Student: The target is a blue (type 1) copper domain-containing protein from Methanomicrobia.

Target sequence: MVAITLTAEGMAFDTKEITVPAGSPVEMTFENRDTGVPHNFALYRDSSAAEKFFAGEVITGPKTVTYTFTAPSGKGRFFFRCDVHPKMMTGAFVTT

Starting nanobody, numbered sequentially: EVQLVESGGGLVQAGGSLRLSCVASGITLEGNVLAWYRQPPGNERDWVATIWRDLTFYADSVKGRFTVSRDNAKNTLYLQMNSLEPEDTATYYCWDDDNKIWGQGTLVTVSS

Tutor: All structures and binding effects here are computed, so they are presumably reasonable guesses rather than measurements.

Student: The binder's Arg53, in CDR2, has no steady target contact. Does R53E strengthen binding?

Tutor: Yes, stronger binding is predicted, and this mutant becomes the template. Glu53 has no steady contact either, but the binder's Gly31 gains a backbone hydrogen bond to target Lys87, so the benefit may be indirect.

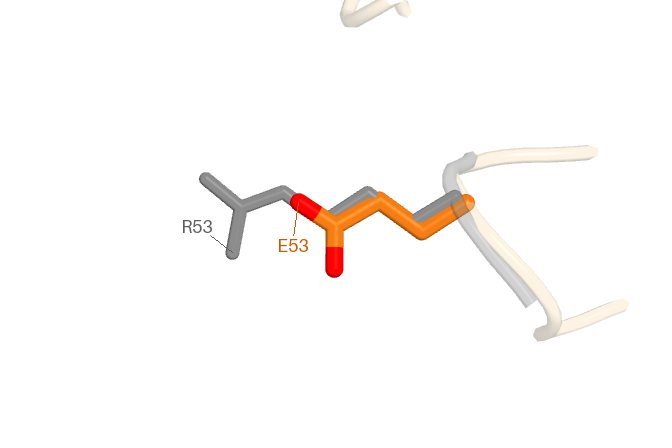
R53E, with no target residue near enough to draw; close-ups show old side chains gray, new ones orange and target residues blue. These views use one predicted model apiece and draw its polar contacts as dashes; the discussion ignores those that don't recur across predictions.

Student: In CDR2, Trp52 packs against target Pro86 and Lys87, and Phe57 against Ala49, Arg81, Asp83 and Pro86. CDR3's Asp97 grazes target Met11 and His85. Would W52F, F57L and D97Q together be a step backward?

Tutor: No, a predicted step forward, and our new template. The pose shifts. Phe52 keeps its predecessor's partners, Leu57 meets target Val58, Asp83 and Val84, and Gln97 hydrogen-bonds to Val84's backbone while touching His85 and Met88. The binder's Leu55 and Asp98 gain packing, while its Tyr37, Trp47 and Thr50 lose contacts. The overall fit may be better, but this mutant cannot apportion the credit.

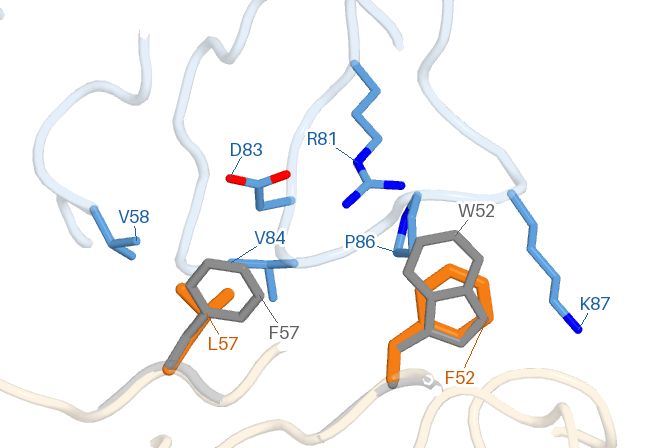
F57L and W52F by target Val58, Asp83, Val84, Pro86 and Lys87, with the old binder overlaid on the new pose.

Student: Lys100, in CDR3, only brushes target Met88. Is the binder improved by K100F?

Tutor: It appears not; predicted binding hardly changes, so the template stays. Phe100 also just brushes Met88, probably too peripheral to matter.

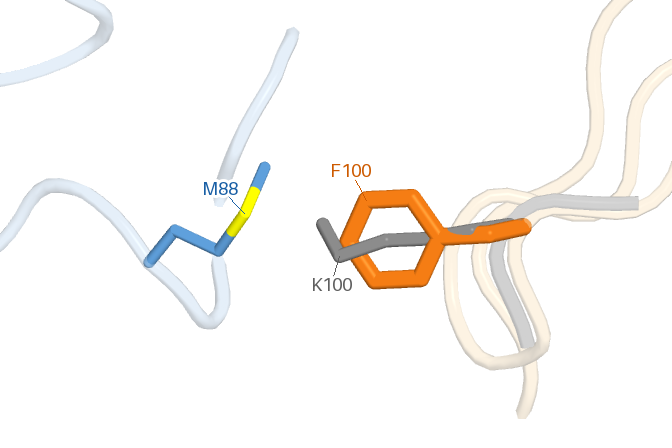
K100F near target Met88.

Student: Phe52 rests on target Pro86 and Lys87, Leu55 on Asp83, and CDR3's Asp98 forms a salt bridge with Lys87. Say we engineer in F52M, L55P and D98E. Gain, loss or no real change?

Tutor: A large predicted loss, with no reliable pose. Three contact residues change at once, so none can be singled out.

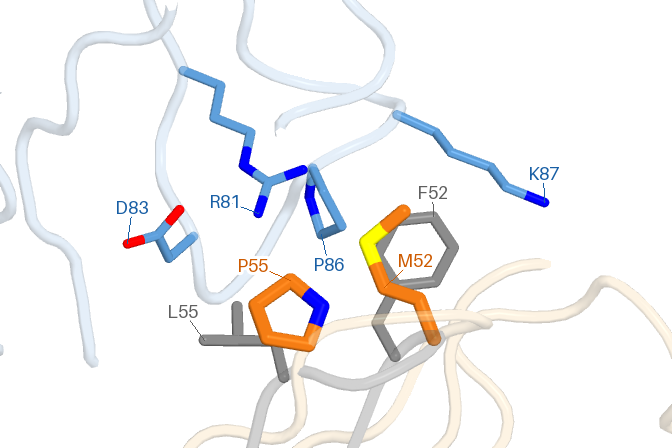
F52M and L55P with target Arg81, Asp83, Pro86 and Lys87.

Student: Weaker or stronger with F52L alone, replacing the ring against target Pro86 and Lys87?

Tutor: Much weaker, by prediction. Leu52 keeps Pro86 but loses Lys87. A flat ring probably covers both the proline and the lysine's hydrocarbon stem better than a branched side chain.

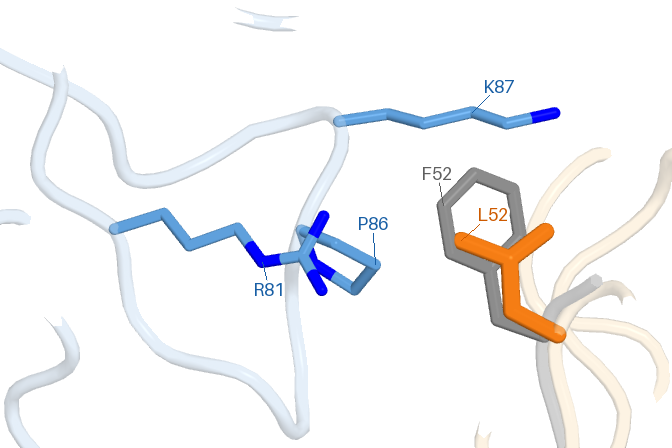
F52L beside target Arg81, Pro86 and Lys87.

Student: Leu57 sits against target Val58, Asp83 and Val84. Does L57P bring stronger binding?

Tutor: No, modelled binding weakens. Pro57 retains only Asp83, although the binder's Trp47 picks up Val84. Proline seems too short to reach the two hydrophobic valines.

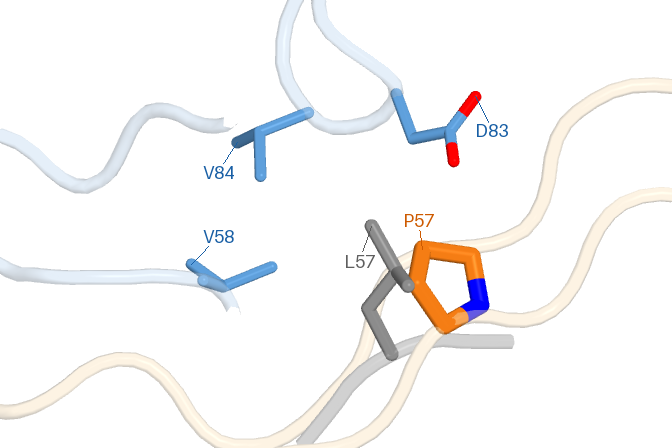
L57P beside target Val58, Asp83 and Val84.

Student: Gly31, in CDR1, hydrogen-bonds through its backbone to target Lys87. Would G31D set us back?

Tutor: No, the prediction is more like standing still, and we keep glycine. Asp31 makes the same bond, which needs no particular side chain, and adds no salt bridge.

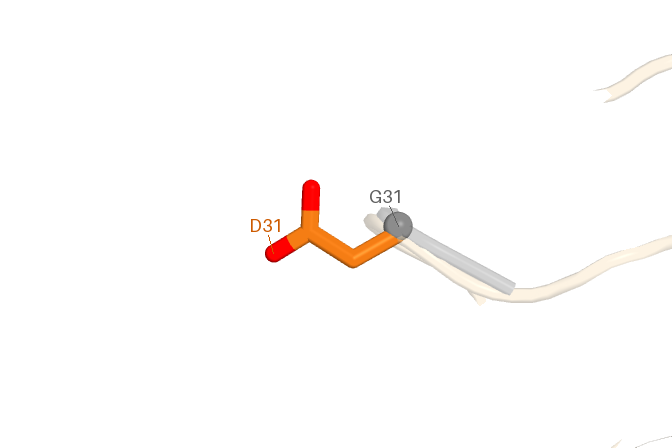
G31D, with no target residue close enough to draw.

Student: Back to Leu57, on target Val58, Asp83 and Val84. Does L57Y improve the binder?

Tutor: It appears not; predicted binding worsens greatly. Tyr57 loses Val58, and the binder's Leu55 loses Asp83, though its Thr50 gains Val84. The bulky ring may fit poorly and disturb neighboring packing.

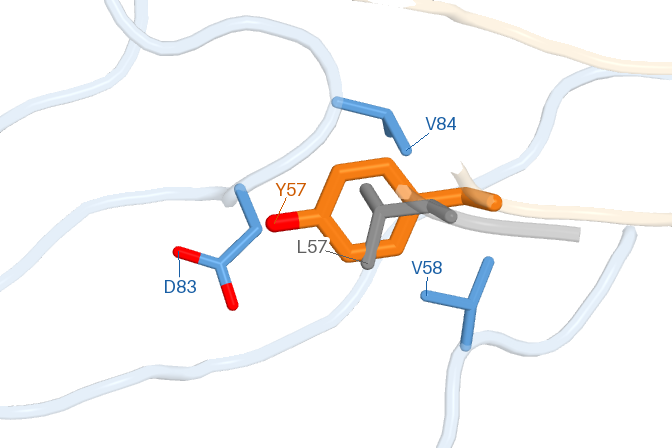
L57Y beside target Val58, Asp83 and Val84.

Student: Say F52W restores the original residue where Phe52 meets target Pro86 and Lys87. Gain, loss or neither?

Tutor: A predicted loss. Trp52 touches both, but the binder's Leu57 loses target Val58. The larger ring may nudge CDR2 out of place, which supports phenylalanine in this template.

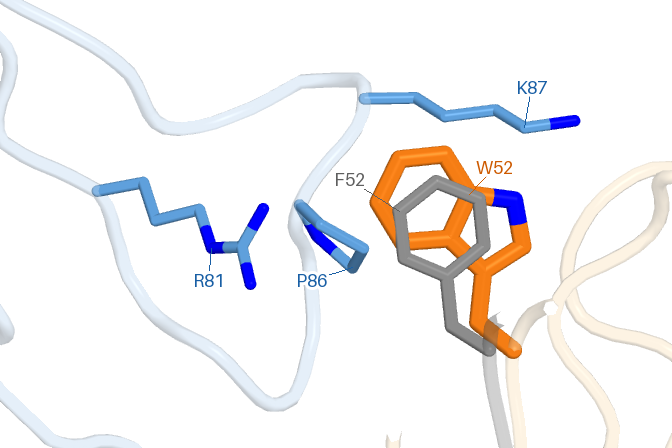
F52W beside target Arg81, Pro86 and Lys87.

Student: Glu53 grazes target Ser48, Leu55 touches Asp83, and Asp98 pairs with Lys87. Weaker or stronger with E53F, L55K and D98E?

Tutor: Far weaker in the prediction, with no trustworthy pose. Lys55 might be repelled by nearby target Arg81, but the swaps cannot be separated.

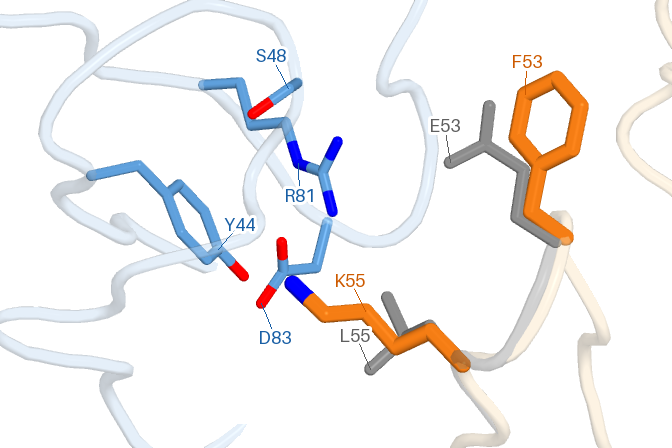
L55K and E53F overlaid on the template's pose, near target Tyr44, Ser48, Arg81 and Asp83.

Student: Gly31 and Asp98 hold target Lys87, while Leu57 covers Val58, Asp83 and Val84. Do G31N, L57N and D98P strengthen binding?

Tutor: No, computed binding weakens sharply, and the pose is uncertain. Removing a hydrophobic side chain and a salt bridge together is plausibly too costly.

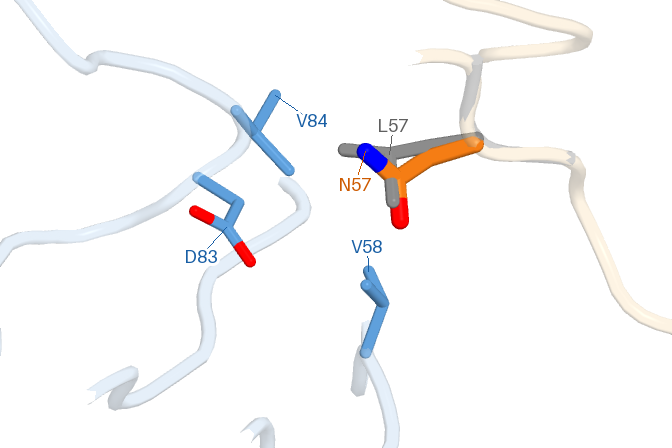
L57N overlaid on the template's pose, near target Val58, Asp83 and Val84.

Student: Leu55 leans on target Asp83. Would L55G be a step backward?

Tutor: Yes, a large one by prediction, leaving no credible pose. Glycine offers no side chain for packing and may also loosen CDR2.

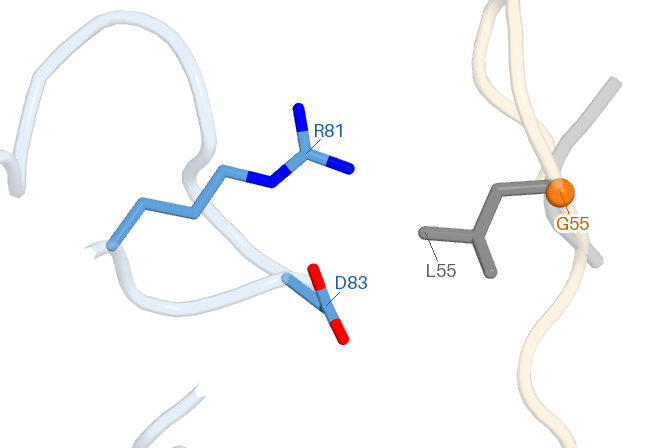
L55G overlaid on the template's pose, near target Arg81 and Asp83.

Student: CDR1's Val33 joins Phe52 on target Pro86 and Lys87, and Leu57 lies on Val58, Asp83 and Val84. Do V33P, F52W and L57F improve things?

Tutor: Apparently not; predicted binding is far worse, with no dependable pose. F52W already hurts alone, and the other swaps may add crowding or backbone strain.

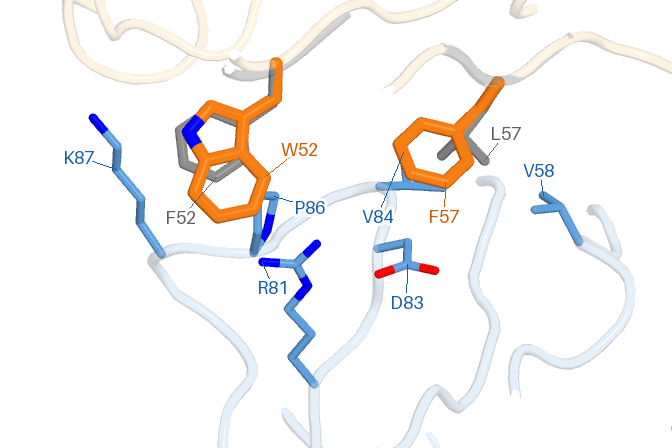
L57F and F52W overlaid on the template's pose, near target Val58, Asp83, Val84, Pro86 and Lys87.

Student: Glu53 makes only glancing contact with target Ser48. Say we introduce E53P. Gain, loss or no change?

Tutor: A large predicted loss, without a settled pose. So slight a contact cannot explain it; proline may distort the loop carrying the binder's Phe52, Leu55 and Leu57.

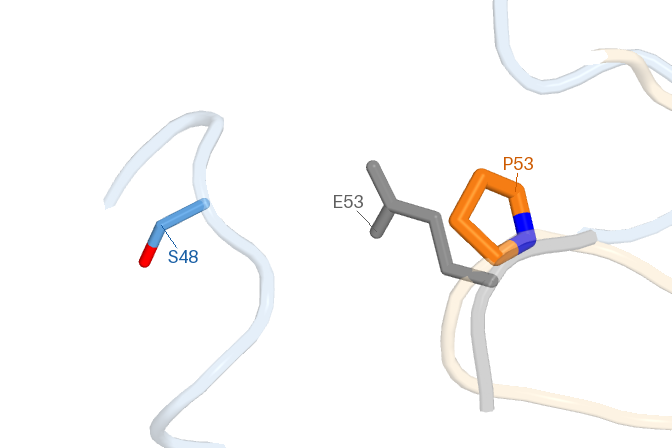
E53P overlaid on the template's pose, near target Ser48.

Student: Phe52 touches target Pro86 and Lys87, Leu55 touches Asp83, and Asp98 pairs with Lys87. Weaker or stronger with F52D, L55N and D98S?

Tutor: Much weaker, as modelled, and no convincing pose emerges. Two hydrophobic side chains and the salt-bridging acid go together, so the blame may be shared.

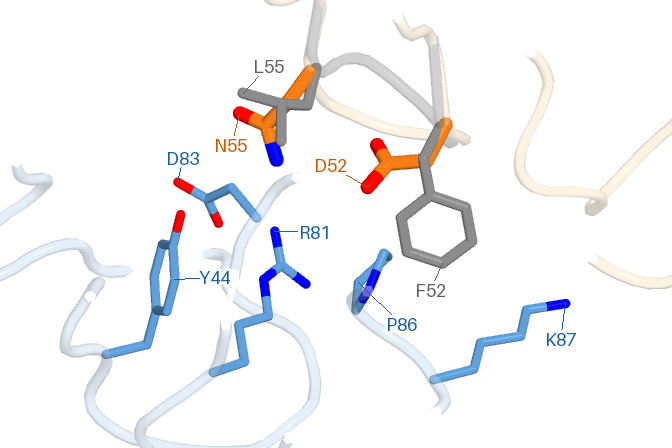
F52D and L55N overlaid on the template's pose, near target Arg81, Asp83, Pro86 and Lys87.

Student: Gly31, Phe52 and Asp98 all contact target Lys87. Do G31E, F52Y and D98E give stronger binding?

Tutor: No, predicted binding weakens. All three positions keep their contacts, but the binder's Val33 loses Lys87. Larger side chains may subtly spoil the fit around that lysine; which one matters is unresolved.

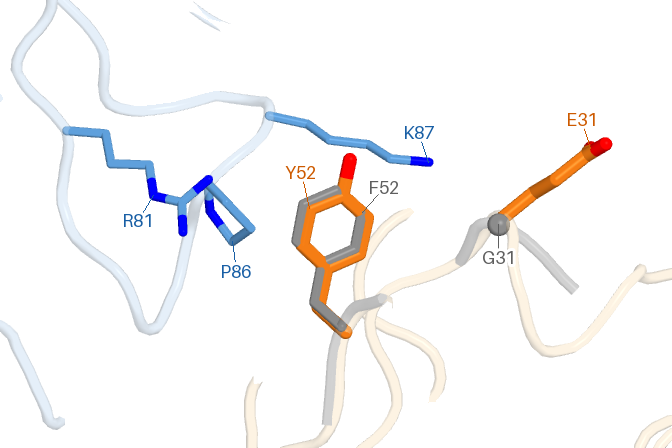
F52Y and G31E with target Arg81, Pro86 and Lys87.

Student: Asp98 packs against target Lys87 and pairs with its charge. Would D98R be a setback?

Tutor: Yes, predicted binding worsens greatly, with no reliable pose. Arginine presumably turns attraction into repulsion.

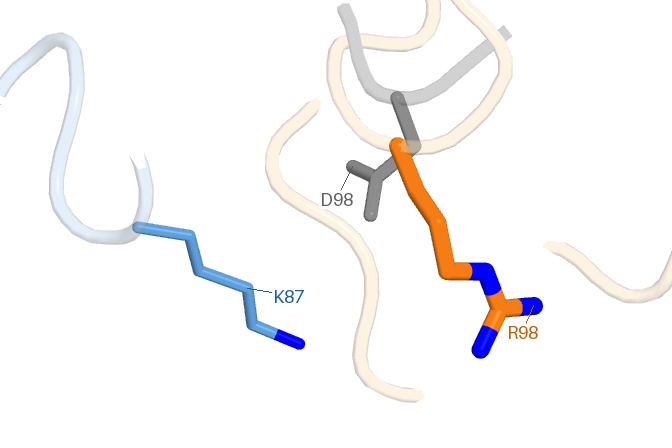
D98R overlaid on the template's pose, near target Lys87.

Student: Again Leu55, against target Asp83. Is the binder improved by L55S?

Tutor: It appears not; modelled binding worsens, though less than with glycine. Ser55 hydrogen-bonds to target Arg81, which seems not to repay the lost packing.

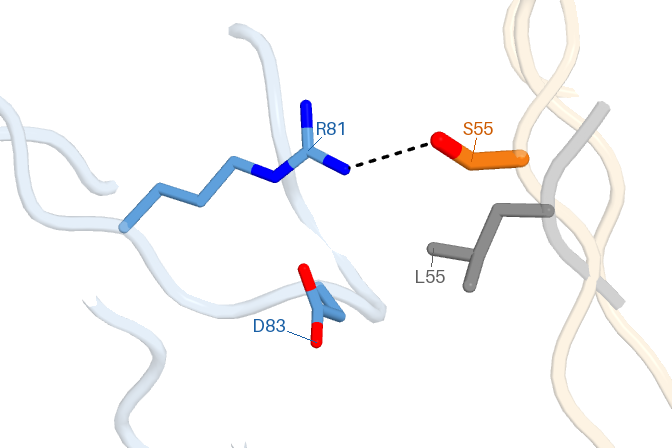
L55S beside target Arg81 and Asp83.

Student: Which design is best overall?

Tutor: The template carrying R53E, W52F, F57L and D97Q. It is predicted to bind far better than the start, with a confidently modelled interface.

Final sequence: EVQLVESGGGLVQAGGSLRLSCVASGITLEGNVLAWYRQPPGNERDWVATIFEDLTLYADSVKGRFTVSRDNAKNTLYLQMNSLEPEDTATYYCWDQDNKIWGQGTLVTVSS

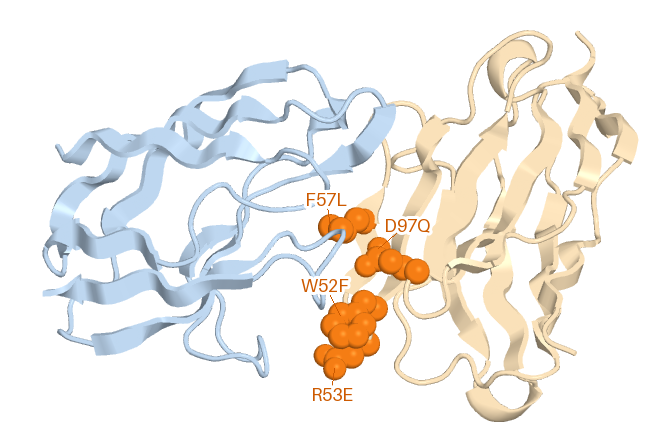
The final complex, target pale blue and binder pale orange, with side chains that differ from the start as orange spheres.

Student: What does this target want from a binder?

Tutor: The predictions favor a close fit around the target loop from Asp83 to Met88. Target Lys87 is central, meeting the binder's Gly31 backbone, Val33, Phe52 and Asp98. Position 52 does best with a modest aromatic ring that also covers target Pro86, and 98 with an acid.

Leucine is favored at binder position 55, against target Asp83, and at 57, where it reaches target Val58 and Val84. Framework Trp47 adds packing on target Pro38 and Val58. Gln97 supplies a hydrogen bond to target Val84's backbone, though its contribution is never isolated. Glutamate beats arginine at binder position 53, while Asp31 and Phe100 make little difference.

The predictions argue against proline at binder positions 53 and 57, leucine or tryptophan at 52, tiny residues at 55, tyrosine at 57 and a positive charge at 98.